# Changing an antibody Fv against a tail fiber assembly protein

The target was a tail fiber assembly protein from Enterobacteriaceae.

Target sequence: MAASPKKARLREQADGEISWLQDAVSENMATAEEISALSEWRKYRVLLMRVDINQAPDILWPTKPNT

Starting Fv, with heavy (H:) and light (L:) chains each numbered sequentially: VH: QVQLPESGPRLVKPSETLSLTCSVSGESLSGDIQVWTWIRQHPGKGLEWIGNILTLGLTSYSPSLKTRLTISIDTSKNQFYLRLNSATAADTAVYYCARLLFIPPGPKNLILVLDVWGQGTTVTVSS VL: DIVMTQSPLSLPVTPGEPASISCRSSQSLVNDRGNILLDWYLQKPGQSPQLLIYLASTRASGVPDRFSGSGSGTYFTLKISRVEAEDVGVYYCMQNLQMQLTFGQGTKVEIK

Structure prediction before any mutation:
């Protein structure tokens, strides 16, 4: 997969996970595991946004939070 | 080792804002995600959950208090706060802050437990 | 909202005798992992609450083994095998299945 479309797809996925997990907290529905997952997705998104796609093909992608 | 003293005015007039501070020692609020809690106890009654705040600033509020309630966090001061607007005599209580600690009872498994409580501070709402 | 109901609300005891407190929830407290999200707290006179038992049956650090918890689903029991004078206070069950935490009404244990 070309690096620029991959970074954009991974960012969109991370944004989606963070959005619903924040909703779960606000609605008093979050579990302990969901609160922990929110933290891990936010850390992941920071690392993802720092990825330099100009280093292809030697890009080190951050590891997604556990699924 | 972790301590959570509560502080703030002990007497609040009706319609004014009840404001309390929880000062955390023995642990930093500026770290991994954590969950911090306010709980109250009316005179001669049981425990009532008020709300939570995460170190990210996200909150969960008791539905009965939500319209009057703000919980906030200041990681630079290692403090989190309770603000309850439009106080009435029904808000007279002992107020506790507490920590919800993550415990992993097994692989890929996480729960939260109220393991550390402050000493409590009595707030009276009266003319 | 998950409603927690304790029985009895008042429990006079004789030192050396056993004591038993029940707690009922309006819905199952078993999560998708099979964990039973029911905790017990003791509030001794003039003190803040302290954790006794979590996961229905796991004693918190420093809690004597005369305290035991049991139950699953919607019905739970805290037992004290031999009550000591230091065990007086109000016992609360609490559910933490969701972040909207709810407590039982409390059971006041006192020496008769």
């Amino acid at each position: 997969m070309a690096a620029s479309p991959k970074k954009a797809r991974l960012r969109e996925q991370a944004d989606g996970e963070i959005s619903w997990l924040q909703d779960a907290v606000s609605e008093n529905m979050a579990t302990a595991e969901e609160i922990s997952a929110l933290s891990e997705w936010r850390k992941y998104r920071v690392l993802l946004m720092r990825v330099d796609i100009n280093q292809a093909p030697d890009i080190l992608w951050p590891t997604k939070p556990n699924t | 080792q972790v301590q959570l003293p509560e502080s703030g005015p002990r007497l609040v007039k009706p319609s004014e804002t009840l404001s309390l501070t929880c000062s955390v020692s023995g642990e930093s609020l500026s770290g991994d995600i954590q969950v911090w809690t306010w709980i109250r106890q009316h005179p001669g009654k049981g425990l009532e959950w008020i709300g939570n705040i995460l170190t990210l600033g996200l909150t969960s509020y008791s539905p009965s208090l939500k319209t009057r309630l703000t919980i906030s966090i200041d990681t630079s001061k290692n403090q989190f706060y309770l603000r309850l607007n439009s106080a009435t005599a029904a808000d007279t209580a002992v107020y506790y802050c507490a920590r919800l600690l993550f415990i992993p009872p097994g692989p890929k498994n996480l729960i939260l437990v109220l393991d550390v409580w402050g000493q409590g501070t009595t707030v009276t709402v009266s003319s | 909202d998950i409603v927690m109901t304790q029985s009895p609300l008042s429990l006079p005891v004789t030192p050396g005798e056993p004591a038993s407190i029940s707690c009922r929830s309006s819905q199952s407290l078993v999560n998708d992992r099979g964990n039973i999200l029911l905790d017990w707290y003791l509030q001794k006179p003039g003190q803040s609450p302290q954790l006794l038992i979590y996961l229905a049956s796991t004693r918190a650090s420093g809690v004597p083994d005369r305290f035991s918890g049991s139950g699953s689903g919607t019905y739970f029991t805290l037992k004290i095998s031999r009550v000591e004078a230091e065990d007086v206070g109000v016992y609360y069950c609490m559910q933490n299945l969701q972040m909207q935490l709810t407590f039982g009404q409390g059971t006041k244990v006192e020496i008769k």

Every structure described here, and every rise or fall in binding, was computed rather than measured.

## 1. H:D32E + H:L54D

Computed binding went down sharply with H:D32E + H:L54D. In the starting design, H:D32 in CDR-H1 formed a salt bridge with target K43, while H:L54 in CDR-H2 lay against target V25 and I35. The variant could not be placed reliably on the target. Glutamate preserved the first charge, so putting aspartate beside two hydrophobic residues seemed the likelier problem, although the replacements were not tested separately. The starting design remained the parent sequence.

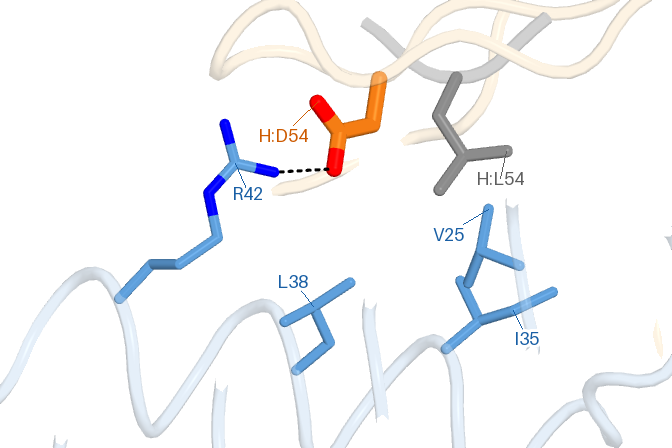
H:L54D is shown with target V25, I35, L38 and R42, with the old side chain gray, the new one orange and target residues blue. Each close-up shows one of several predicted models, with close polar atoms joined by dashes; a bond that most other predictions lack is treated as absent in the text.

## 2. H:W36F + H:L56T

H:W36F + H:L56T increased predicted affinity, and both replacements entered the parent sequence. In CDR-H2, H:L56 had contacted target L38 and R42, whereas threonine kept only R42. A smaller, more polar side chain may have suited that charged neighbor. Neither aromatic residue at H:36 in CDR-H1 made steady contact with the target, so any contribution there was presumably indirect.

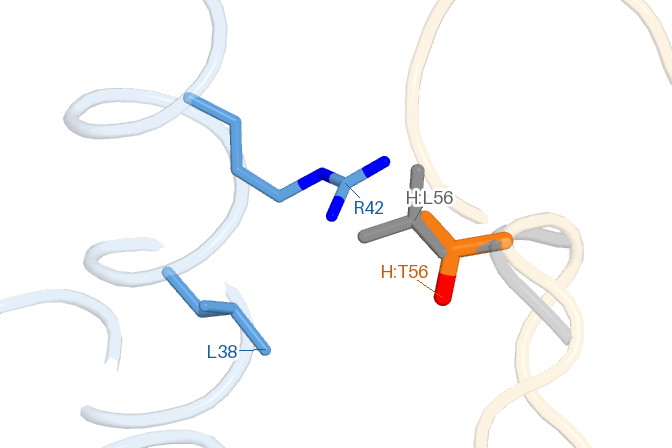
H:L56T is shown beside target L38 and R42.

## 3. H:I33S + L:R33K

The modelled interaction got weaker with H:I33S + L:R33K, and neither was kept. H:I33 in CDR-H1 had rested against target S39, which serine only grazed. In CDR-L1, lysine preserved the salt bridge to target E33 but lacked arginine's additional packing against it. Both replacements reduced close contact, suggesting that conserving charge was not enough.

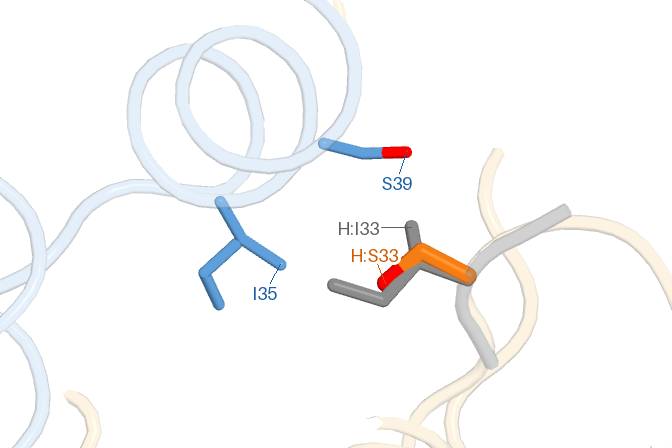
H:I33S is shown with target I35 and S39.

## 4. H:L112F + L:M99Y

H:L112F + L:M99Y was predicted to impair binding severely, leaving the parent sequence unchanged. H:L112 in CDR-H3 had touched target A32, and L:M99 in CDR-L3 had fitted against target A30 and I35. No trustworthy binding arrangement emerged for the variant. Two larger, rigid rings may have crowded this patch, but this result alone could not implicate either one.

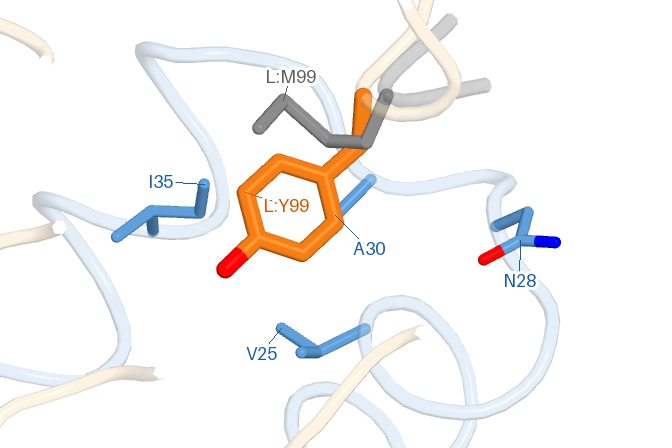
L:M99Y appears with target V25, N28, A30 and I35.

## 5. H:L54G + L:Q98H

Predicted affinity decreased steeply for H:L54G + L:Q98H, which was discarded. Glycine removed the H:L54 side chain that had covered target V25 and I35, while L:Q98 in CDR-L3 had only brushed target N28 and A30. Lost hydrophobic packing and a more flexible CDR-H2 were plausible causes, though the new complex was too uncertain to interpret.

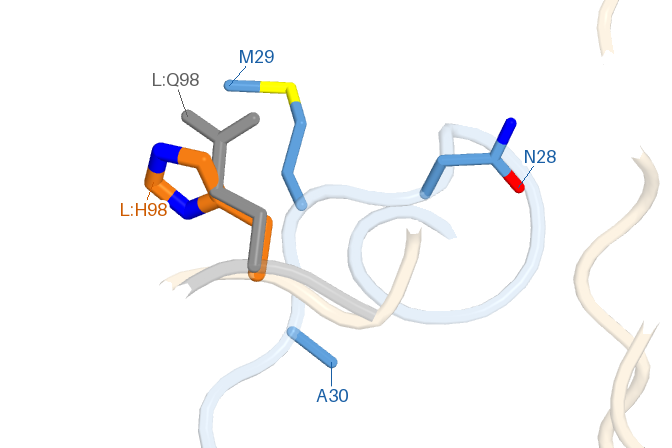
L:Q98H is shown near target N28, M29 and A30, with the variant overlaid on the parent's pose.

## 6. H:L58H + H:Y61F

The H:L58H + H:Y61F variant was expected to be a weaker binder and was not retained. In the parent's CDR-H2, H:L58 lay against target Q22 and V25, and the H:Y61 backbone hydrogen-bonded to target N28. The variant sat differently, with histidine hydrogen-bonding to target T63 and phenylalanine making no steady contact. The new polar bond apparently did not compensate for the original contacts.

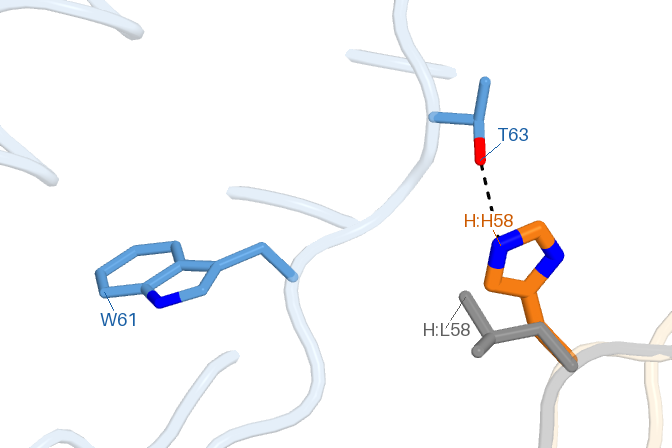
H:L58H is shown with target W61 and T63, with the parent overlaid on the variant's pose.

## 7. H:L58A + L:L97V

With H:L58A + L:L97V, computed binding went down, so the parent sequence stood. Alanine lost the contacts of H:L58 with target Q22 and V25, and the antibody again changed position. In CDR-L3, L:L97 had grazed target T31, whereas valine grazed target R50. Together with variant 6, this suggested that leucine at H:58 helped hold the antibody in place.

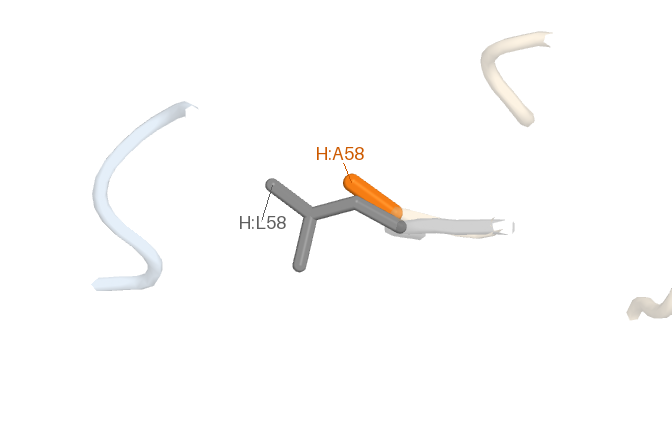
H:L58A is shown with the parent overlaid on the variant's pose and no target residue near enough to draw.

## 8. H:L54S + H:S60A

H:L54S + H:S60A weakened the modelled interaction and was dropped. The antibody adopted a different pose, in which serine at H:54 only skimmed target L47 instead of covering V25 and I35. Alanine at H:60, also in CDR-H2, lost serine's faint contacts with target V25 and N28. Aspartate, glycine and serine at H:54 had all accompanied losses, consistent with a need for hydrophobic bulk there.

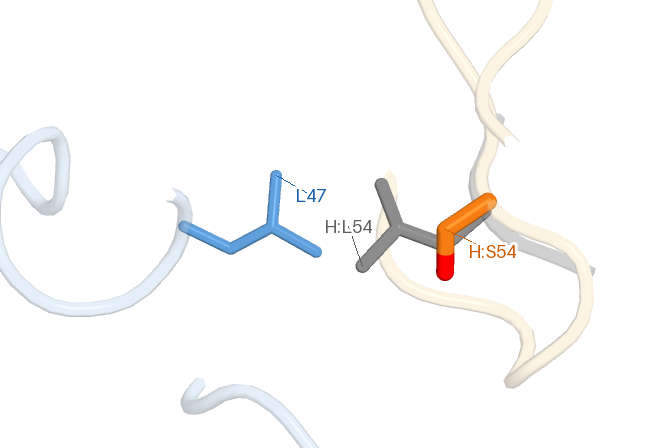
H:L54S is shown near target L47, with the parent overlaid on the variant's pose.

## 9. H:T59D + L:L97D

Predicted affinity decreased with H:T59D + L:L97D, and neither was carried forward. Aspartate at H:59 in CDR-H2 brushed target V25 and S26, as threonine had, while L:97 lost its slight contact with target T31. Hydrogen bonds appeared from H:S60 to target N28, and from L:Q98 and L:Q100 to the target backbone at M29 and N28, respectively. The contacts therefore did not explain the decline. Partly shielding two unpaired charges from water was one possible cost.

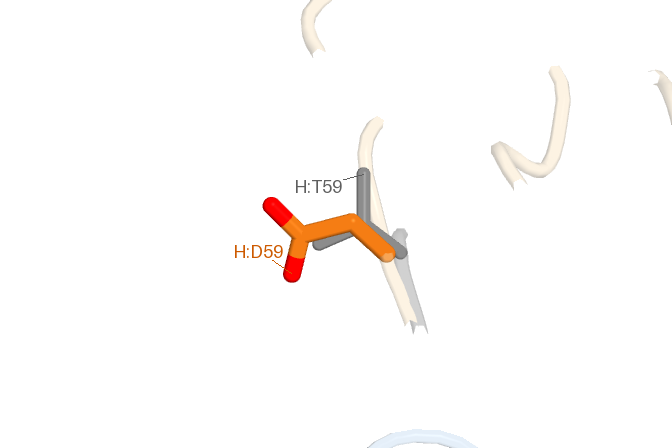
H:T59D is shown with no target residue within drawing distance.

## 10. H:L101D + H:F102L

Computed binding went up with H:L101D + H:F102L, which became the parent sequence. In CDR-H3, H:F102 had contacted target A32 and I35. Leucine kept both and added S36, perhaps fitting the helix better than a flat ring. Neither residue at H:101 steadily touched the target. Elsewhere, L:M99 gained contact with target V25, while the H:L110 backbone lost its hydrogen bond to target E33.

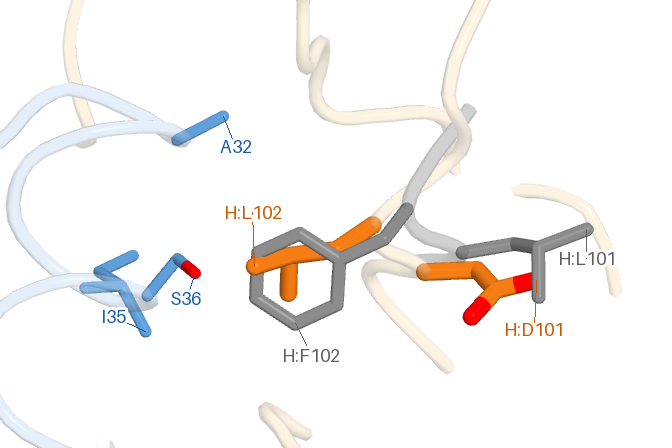
H:L101D + H:F102L is shown with target A32, I35 and S36.

## 11. H:L58P + H:L110I

The modelled interaction became far weaker with H:L58P + H:L110I, and the pair was set aside. H:L58 had covered target Q22 and V25, and H:L110 in CDR-H3 had lain against target A32 and E33. The variant had no dependable placement. Proline may have distorted CDR-H2, and isoleucine, which branches closer to the backbone than leucine, may have fitted CDR-H3 poorly.

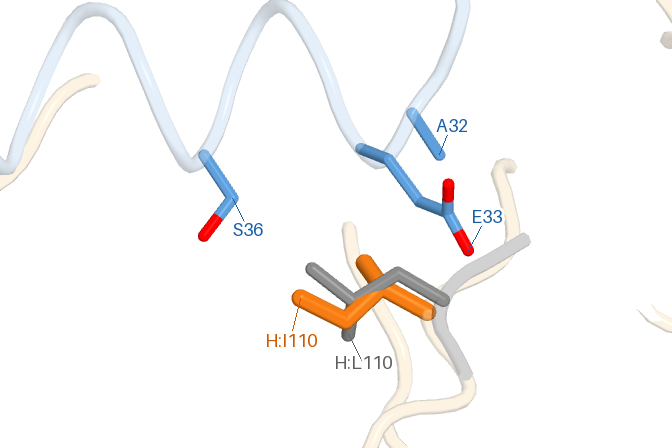
H:L110I appears beside target A32, E33 and S36.

## 12. L:Q98N + L:M99N

L:Q98N + L:M99N was expected to give a much weaker binder and was not adopted. In the parent, L:Q98 contacted target M29, while L:M99 nestled among target V25, A30 and I35 and shared a backbone-to-backbone hydrogen bond with A30. The variant's contacts could not be established. A short, polar asparagine was probably a poor substitute for methionine on this nonpolar surface.

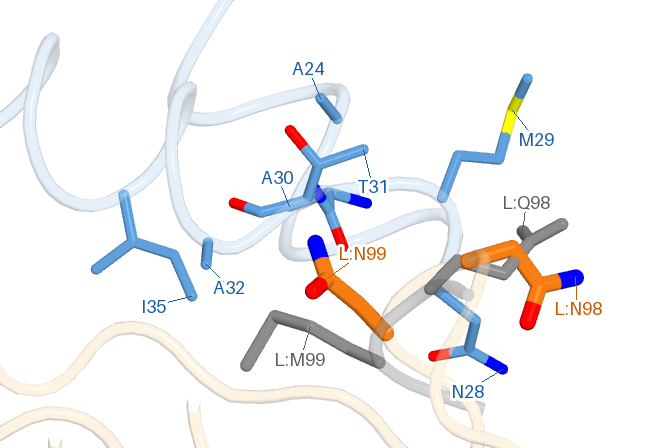
L:Q98N + L:M99N is shown with target A24, N28 through A32, and I35, with the variant overlaid on the parent's pose.

## 13. H:L102F + L:R33N

H:L102F + L:R33N was predicted to impair binding, so the parent sequence was retained. Restoring phenylalanine at H:102 gave up the contact with target S36. Asparagine at L:33 offered target E33 a hydrogen bond in place of arginine's salt bridge and packing. H:W49 also lost contact with target N28, and H:S60 with V25 and N28. Either replacement could have contributed.

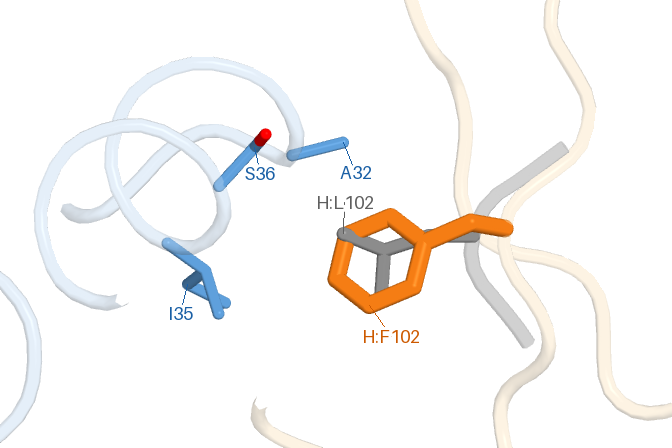
H:L102F is shown against target A32, I35 and S36.

## 14. H:K108G + L:M99G

A large decrease in predicted affinity followed H:K108G + L:M99G, and neither was kept. H:K108 in CDR-H3 had only skimmed target E33, whereas L:M99 had engaged target V25, A30 and I35. No reliable complex was obtained. Removing methionine seemed the greater loss, although two glycines could also have loosened the loops.

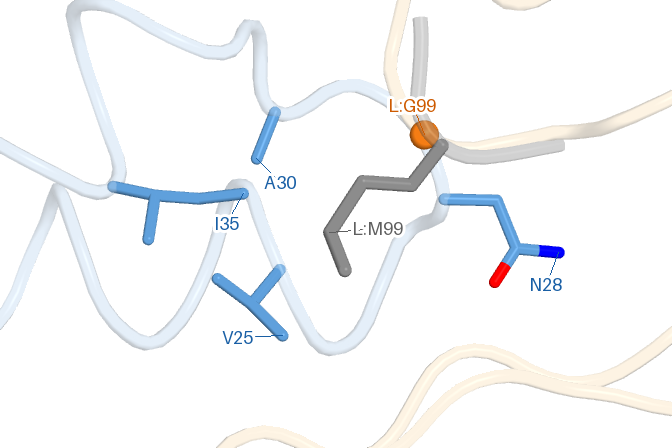
L:M99G is shown with target V25, N28, A30 and I35, with the variant overlaid on the parent's pose.

## 15. H:I33H + H:L110I

For H:I33H + H:L110I, computed binding went down greatly, leaving the parent sequence in place. H:I33 had contacted target L38 and S39, but histidine met S36 instead. Isoleucine at H:110 kept target A32 and lost E33. Contacts of H:S60 with target N28 and of H:L102 with target S36 also disappeared, suggesting that the altered shapes disturbed the fit beyond the replaced positions.

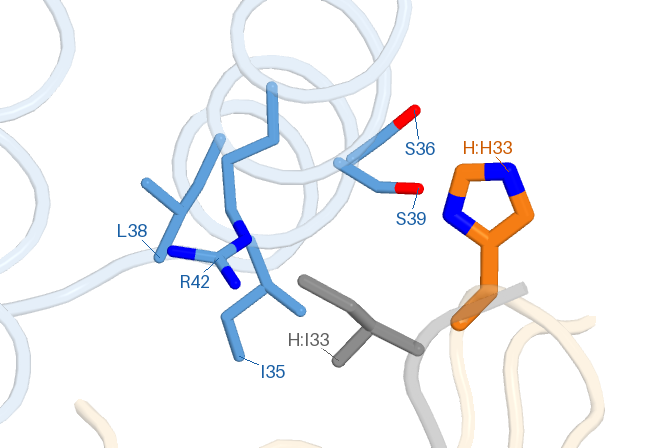
H:I33H appears with target I35, S36, L38, S39 and R42.

## 16. H:P105V + H:L112F

The modelled interaction got stronger with H:P105V + H:L112F, and both CDR-H3 replacements joined the parent sequence. H:L112 had reached only target A32, while phenylalanine spread over A30, T31, A32 and I35. H:I33 and H:L54 gained contact with target I35 as H:V35 lost it, and the H:I33 backbone gained a hydrogen bond to target S39.

The ring's broader coverage was a plausible explanation, although removing proline at H:105, a position without steady target contact, might have reshaped the loop. H:L112F had also appeared in variant 4, so that loss probably reflected L:M99Y, the combination or the different parent.

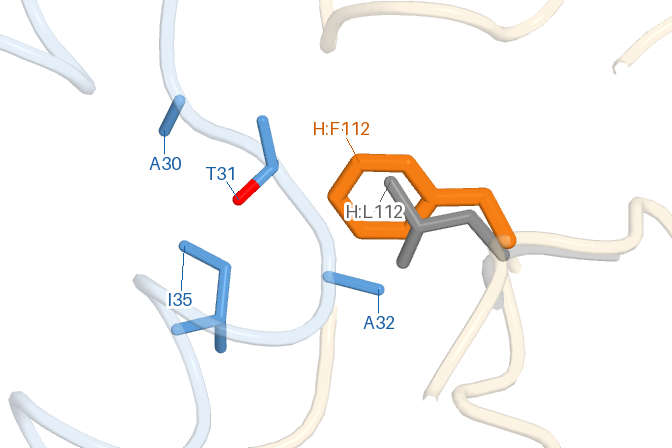
H:L112F is shown with target A30, T31, A32 and I35.

## 17. H:S60K + L:Q100L

H:S60K + L:Q100L sharply decreased predicted affinity and was discarded. H:S60 had contacted target V25 and N28, but lysine kept only N28. In CDR-L3, L:Q100 had lain against target N28 and shared a backbone-to-backbone hydrogen bond with it, whereas leucine merely grazed it. H:L54 lost target I35, H:L58 lost target Q22, and H:Y61 lost its hydrogen bond to target N28. The long lysine may have displaced CDR-H2, and leucine may have suited the polar surroundings poorly.

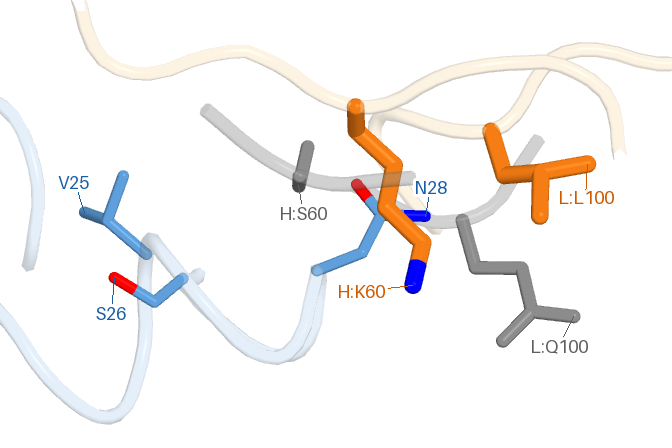
H:S60K + L:Q100L is shown near target V25, S26 and N28.

## What this target wants from a binder

The best design was variant 16, which was expected to be a far stronger binder than the start and had a confidently predicted interface. It carried H:W36F + H:L56T + H:L101D + H:F102L + H:P105V + H:L112F.

Final sequence: VH: QVQLPESGPRLVKPSETLSLTCSVSGESLSGDIQVFTWIRQHPGKGLEWIGNILTTGLTSYSPSLKTRLTISIDTSKNQFYLRLNSATAADTAVYYCARLDLIPVGPKNLIFVLDVWGQGTTVTVSS VL: DIVMTQSPLSLPVTPGEPASISCRSSQSLVNDRGNILLDWYLQKPGQSPQLLIYLASTRASGVPDRFSGSGSGTYFTLKISRVEAEDVGVYYCMQNLQMQLTFGQGTKVEIK

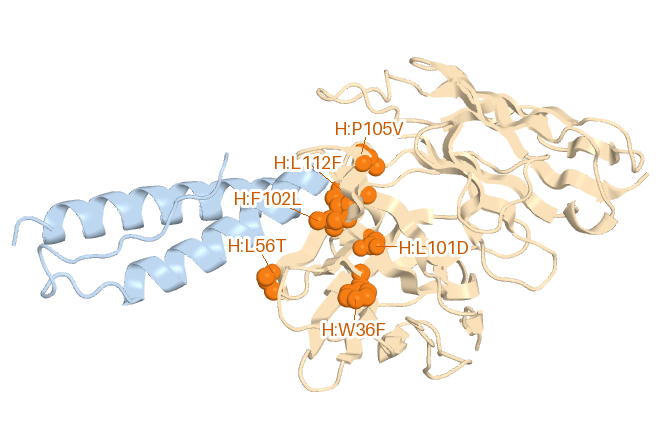
The whole final complex is shown with the target pale blue, the binder pale orange and side chains that differ from the start as orange spheres.

The predictions favored hydrophobic coverage of target V25, A30, A32 and I35. Leucines at H:54 and H:58 and a flexible methionine at L:99 supplied much of it, joined by H:L102, H:L110 and the aromatic H:F112. Farther along the target helix, H:I33 covered I35, L38 and S39, and the small, polar H:T56 sat against R42.

Around this patch, the favored design paired an acidic H:D32 with target K43 and an arginine at L:33 with target E33. Target N28 was held by a small serine at H:60 and backbone hydrogen bonds from H:Y61 and L:Q100, with L:Q98 resting against neighboring M29.

The predictions disfavored variants that put tiny or polar residues at H:54, replaced H:L58 or L:M99, made H:33 polar, exchanged L:R33 or put isoleucine at H:110. They also disfavored added charge at H:59, H:60 or L:97. Because every variant carried two replacements, these preferences remained inferences, best supported at H:54, H:58 and L:99, where three different replacements each accompanied weaker predicted binding.